Q: The target is a NUDIX domain-containing protein from Brochothrix thermosphacta: MSLLKTHFGVYAVFFQEDKLLCINKATGPYRYRYDLPGGSQKSGESLIETLAREVLEETGYEVITNENNRCYDVFVKEEGTALTVHHMFVLFDIKAEAIHDKIAQLQCEINDSAGFEWVGLNKLNSNNASPLVLKVLQEQKNDKTTNINEAVHYEAWEVKADNC

The starting minibinder is: MKKEKEEYEFEKDGKEIIVVKRGNHIFVLVIEGDFALLLILYQYEGKFDPYFKVKGKKYELPPMKLDIEEAVELAEELFDKFKKLYEEEEQ

How does it sit?

A: All structures and binding outcomes here are computational estimates, and none has been measured. The binder lays a sheet across the target's helices. Its Val20, Phe27, Leu29 and Leu38 cover a hydrophobic patch formed by target Leu56, Ile99, Ile103 and Leu106. Around that, binder His25, Tyr42 and Lys53 hydrogen-bond to target Glu57, Glu45 and Gln107, respectively.

Q: Binder Glu16 forms a salt bridge with target Lys102, and Ile40 grazes target Glu57. Would E16D+I40K help or hurt?

A: It is predicted to hurt badly. Asp16 loses the bridge. Lys40 hydrogen-bonds to target Gln107 and the Glu57 backbone, but binder His25 loses its bond to Glu57. Placing a charge beside the hydrophobic patch may be costly.

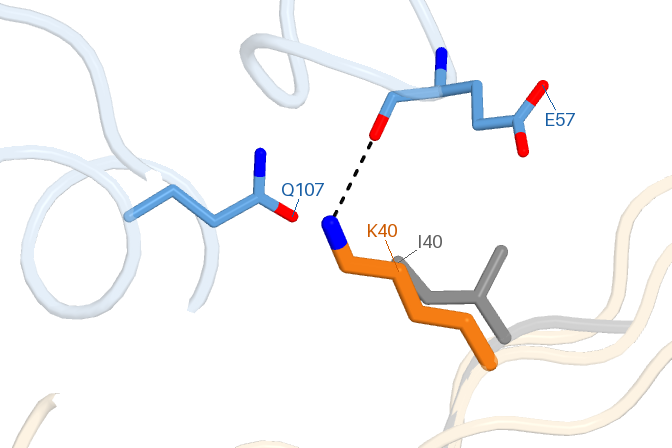
I40K near target Glu57 and Gln107, with the old side chain gray, the new one orange and target residues blue. Dashes in these pictures mark polar contacts in a single prediction; a bond that most other predictions lack is treated as absent in the text.

Q: Binder Glu7 touches target His100, Leu38 meets target Ile103, Leu106 and Gln107, and Tyr44 contacts target Lys42 and Ser43. Does E7D+L38E+Y44S improve binding?

A: No, predicted binding is worse. Asp7 and Glu38 only brush the target, and Ser44 has no lasting contact. Glutamate probably suits the patch poorly, though any of these losses could matter.

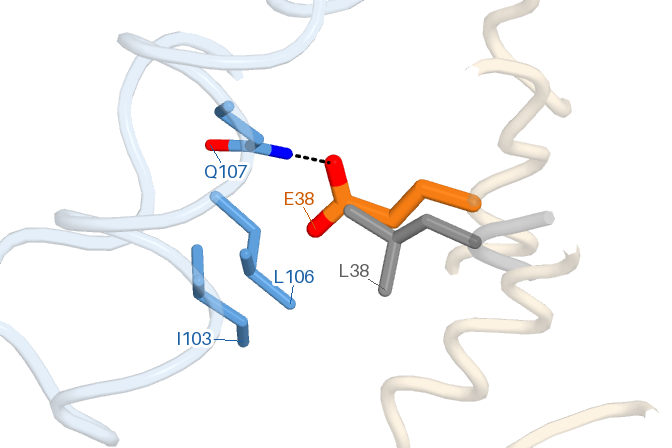
L38E with target Ile103, Leu106 and Gln107.

Q: Binder Lys3 pairs with target Glu62, as Glu16 does with target Lys102. True or false: K3E+E16L would outperform the template, our best design so far.

A: False, they are expected to tie. Glu3 loses contact, while Leu16 still rests against target Lys102. Neither salt bridge seems essential.

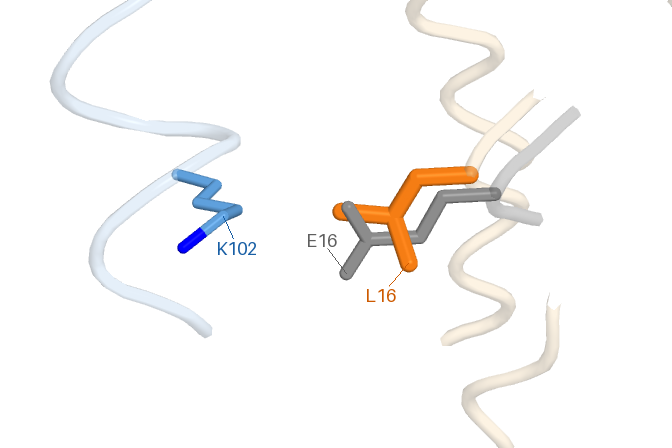
E16L with target Lys102.

Q: Binder Ile40 grazes target Glu57, and the Gly56 backbone bonds to target Ser113. Is I40F+G56F deleterious?

A: Yes, according to the prediction. Phe40 packs against target Glu57 and Phe56 against target Ile110 and Asp112. However, binder His25 loses its Glu57 bond and binder Asp49 comes near that like charge, so the added bulk may disturb the fit.

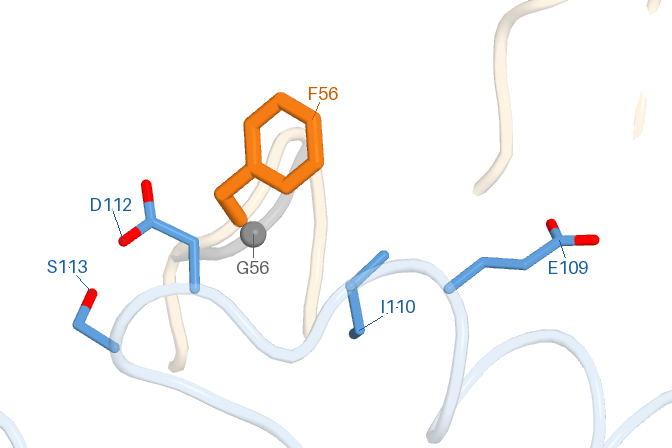
G56F with target Glu109, Ile110, Asp112 and Ser113.

Q: Binder Leu38 sits on the patch, and Lys58 skims target Ala114. Is L38Y+K58T a gain or a loss?

A: A predicted loss. Thr58 makes no stable contact, Tyr38 keeps only target Ile103, and binder Val20 and Phe27 come away from that residue. The ring may be too large here.

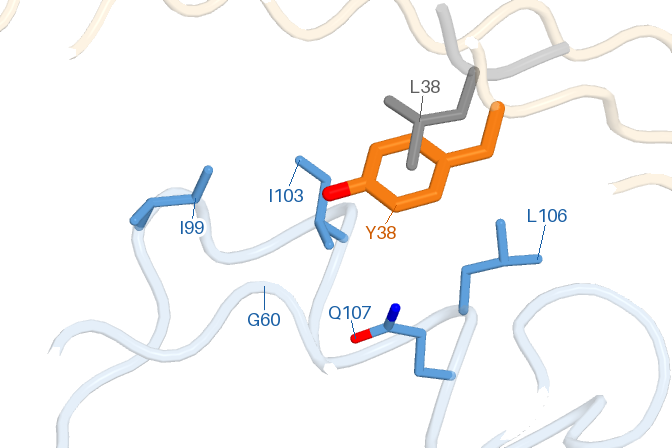
L38Y with target Ile103, Leu106 and Gln107.

Q: Binder Leu29 touches target Lys102 and Ile103, while Tyr42 contacts target Lys42, Glu45 and Arg53. Would L29F+Y42Q help or hurt?

A: It is expected to hurt. Phe29 meets target Ile99 and Ile103, and Gln42 retains only target Lys42. The binder shifts and its Val20 loses packing, suggesting that the original side chains seat the sheet better.

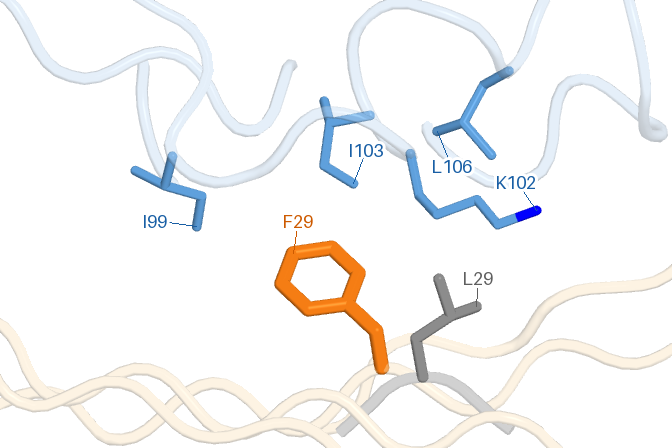
L29F with target Ile99, Lys102, Ile103 and Leu106.

Q: Binder Ile18 lies against target His100 and Lys102, Arg22 against target Glu62 and Ile99, and Ala36 against target Leu106. Does I18P+R22Y+A36V bind better?

A: No, modelled binding weakens. Tyr22 contacts target Leu56 and Glu62, and Val36 keeps target Leu106, but Pro18 hardly reaches its partners. Proline lacks a backbone amide hydrogen and may disrupt the strand.

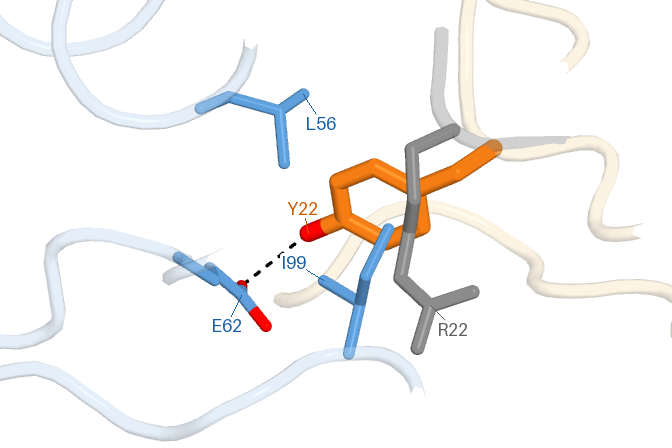
R22Y with target Leu56, Glu62 and Ile99.

Q: Binder Glu16 pairs with target Lys102, which binder Ile31 only brushes. True or false: E16I+I31L would beat the template.

A: False, the prediction is a tie. Ile16 loses contact and Leu31 remains marginal, again suggesting that this salt bridge is dispensable.

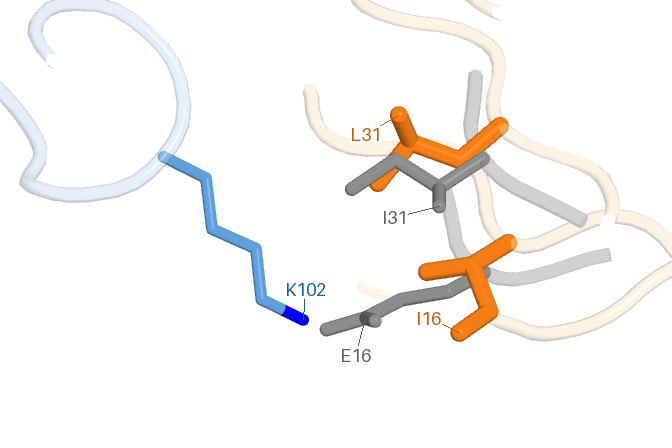
E16I+I31L with target Lys102.

Q: Binder Lys3 and Arg22 both form salt bridges with target Glu62, and Arg22 also touches target Ile99. Is K3L+R22I deleterious?

A: No, it is predicted to be advantageous, and this mutant becomes the template. Leu3 and Ile22 pack against target Glu62, which also bonds to the Leu3 backbone. Binder Lys2 gains target Ile64 and Glu97, and binder Lys5 bonds to the target Ile99 backbone. Together, the substitutions may let the binder's N-terminus settle closer.

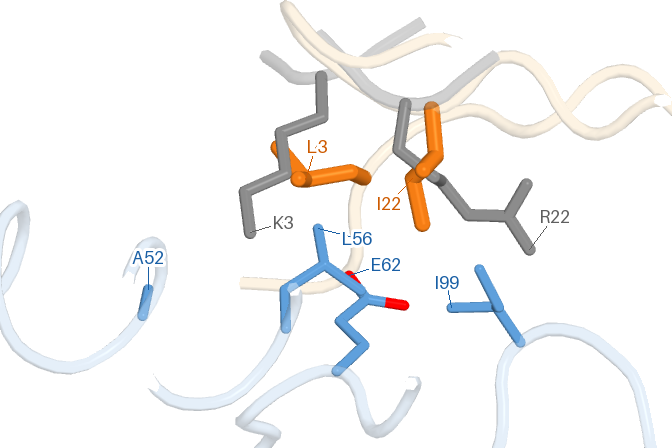
K3L+R22I with target Leu56, Glu62 and Ile99.

Q: Binder Lys2 now touches target Ile64 and pairs with target Glu97, while Tyr51 and Lys57 skim target Glu57 and Ser113. Is K2Q+Y51N+K57S a gain or a loss?

A: A large predicted loss. No reliable binding arrangement emerges, so new contacts cannot be described. Losing the Lys2 anchor is a plausible cause, but it is not isolated.

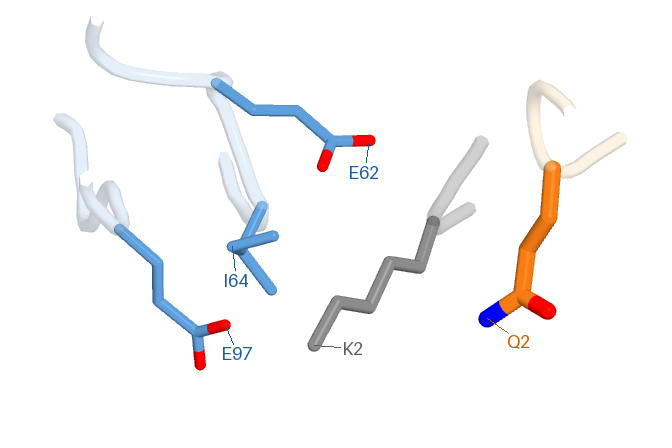
K2Q, laid onto the template's pose, with target Glu62, Ile64 and Glu97.

Q: Binder Tyr44 contacts target Lys42 and Ser43, and Asp49 grazes that lysine. Would Y44Q+D49E help or hurt?

A: Neither, really, in the prediction. Gln44 only brushes target Glu45, while Glu49 forms a salt bridge with target Lys42, perhaps offsetting the lost ring.

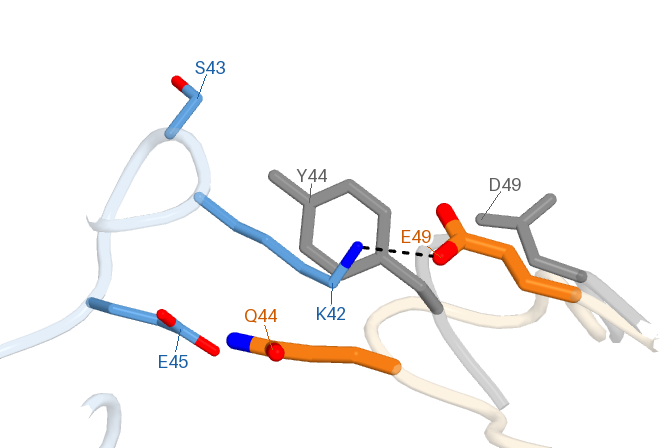
Y44Q+D49E with target Lys42, Ser43 and Glu45.

Q: Binder His25 nestles among target Arg53, Leu56 and Glu57, and Tyr51 skims that glutamate. Does H25Y+Y51E improve binding?

A: No, computed binding is worse. Tyr25 preserves the histidine's contacts, but Glu51 puts a negative charge near target Glu57, and binder Tyr42 and Tyr44 lose contacts. Repulsion probably contributes.

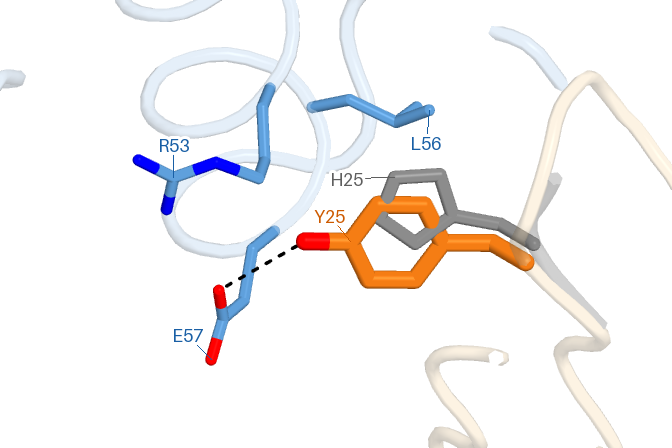
H25Y with target Arg53, Leu56 and Glu57.

Q: Binder Lys53 contacts target Gln107, Ile110 and Ala114, while Ile40 and Lys57 graze target Glu57 and Ser113. True or false: I40Y+K53N+K57R would outperform the template.

A: False, it is expected to fall far short. Asn53 scarcely reaches target Asn111, and Arg57 holds nothing steadily. Tyr40 packs against target Glu57 as binder His25 loses it. Both crowding and the loss of lysine's reach may matter.

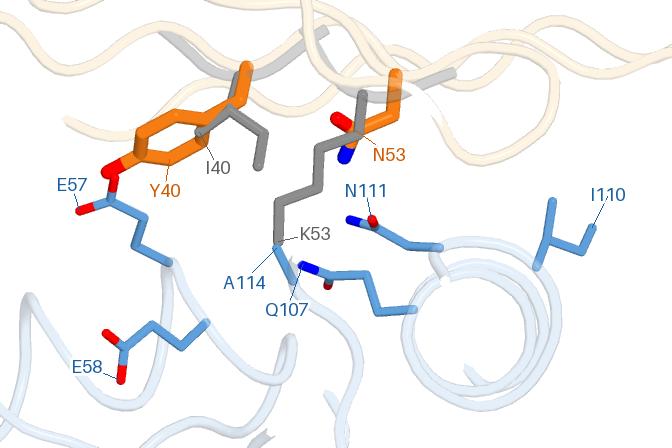
I40Y+K53N with target Glu57, Gln107, Ile110, Asn111 and Ala114.

Q: Binder Glu16 pairs with target Lys102, and Val20 packs against target Ile99, His100 and Ile103. Is E16W+V20S deleterious?

A: Yes, severely so in the prediction. Trp16 has no lasting contact, and small, polar Ser20 barely reaches the patch. Since other mutants tolerate losing Glu16, the missing valine packing is the likelier cause.

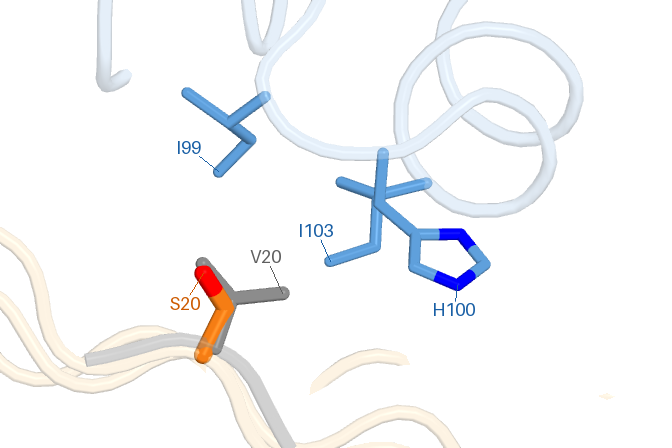
V20S with target Ile99, His100 and Ile103.

Q: Binder Ala36, Asp49 and Tyr51 lightly touch target Leu106, Lys42 and Glu57, respectively. Is A36V+D49H+Y51W a gain or a loss?

A: Seemingly a wash, as modelled. Val36 contacts target Leu106, Ile110 and Asn111, Trp51 rests on target Glu57, and His49 has no steady partner. Hydrogen bonds lost by binder Tyr42 and Lys53 may cancel the extra packing.

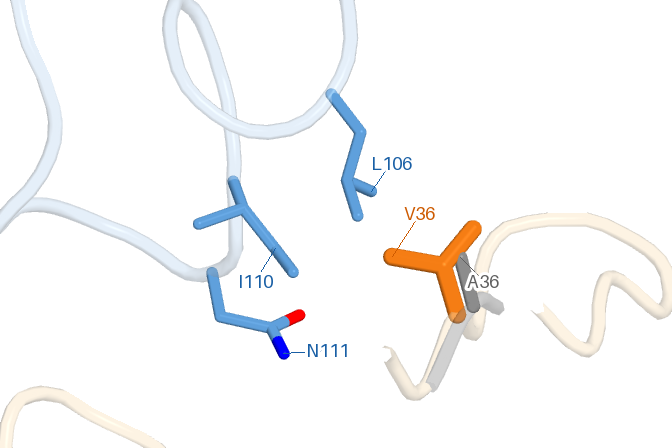
A36V with target Leu106, Ile110 and Asn111.

Q: Binder Leu3 holds target Glu62, Tyr8 has no stable contact, and Tyr51 skims target Glu57. Would L3M+Y8R+Y51K help or hurt?

A: It is predicted to help, and this mutant becomes the template. Met3 keeps the leucine's contacts, and Arg8 stays off the target. Lys51 forms a salt bridge with target Glu57, and binder Lys53 gains one with target Asp112. Charge pairing at 51 would fit the loss with glutamate there, though no substitution is isolated.

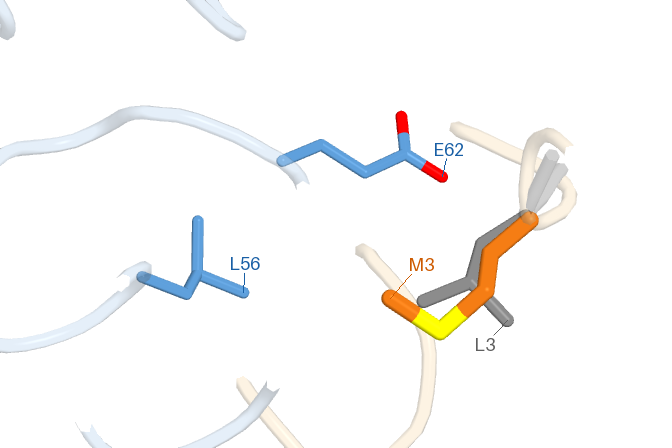
L3M with target Leu56 and Glu62.

Q: Binder Ile18 touches target His100 and Lys102, and Leu38 meets target Ile103, Leu106 and Gln107. Does I18V+L38K bind better?

A: No, predicted binding drops. Val18 keeps only target His100, and Lys38 only target Gln107. Leucine's hydrophobic packing again seems hard to replace.

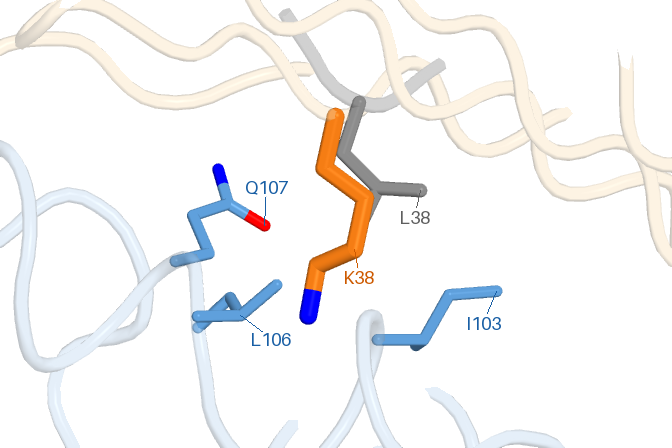
L38K with target Ile103, Leu106 and Gln107.

Q: Which design is best overall?

A: The one carrying K3M+Y8R+R22I+Y51K relative to the start. It is predicted to bind far better than the starting design, with a confidently modelled interface: MKMEKEEREFEKDGKEIIVVKIGNHIFVLVIEGDFALLLILYQYEGKFDPKFKVKGKKYELPPMKLDIEEAVELAEELFDKFKKLYEEEEQ

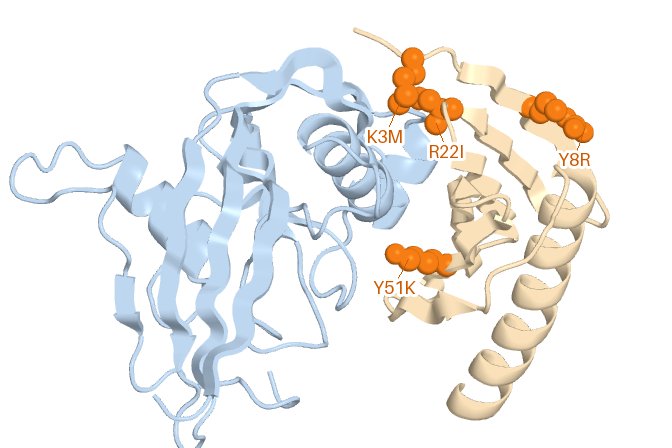
The final complex, with the target pale blue, the binder pale orange and side chains that differ from the start as orange spheres.

Q: What does this target want from a binder?

A: The predictions favor moderately sized hydrophobic side chains at binder positions 18, 20, 29 and 38, alongside Phe27, covering the target surface from Ile99 to Leu106. Near target Glu62, they prefer nonpolar residues at binder positions 3 and 22 to the original salt bridges, with Lys2 reaching target Glu97. At the rim, they favor binder His25 and Lys51 against target Glu57, Tyr42 against target Glu45, and Lys53 against target Gln107 and Asp112. Binder Glu16 appears more negotiable.

They disfavor polar or charged residues on the hydrophobic patch, proline at binder position 18, aromatic rings at 38 or 40, lysine at 40 and an acid at 51. Added contacts tend not to pay when existing ones are lost. Because every mutant combines substitutions, each of these preferences remains an inference.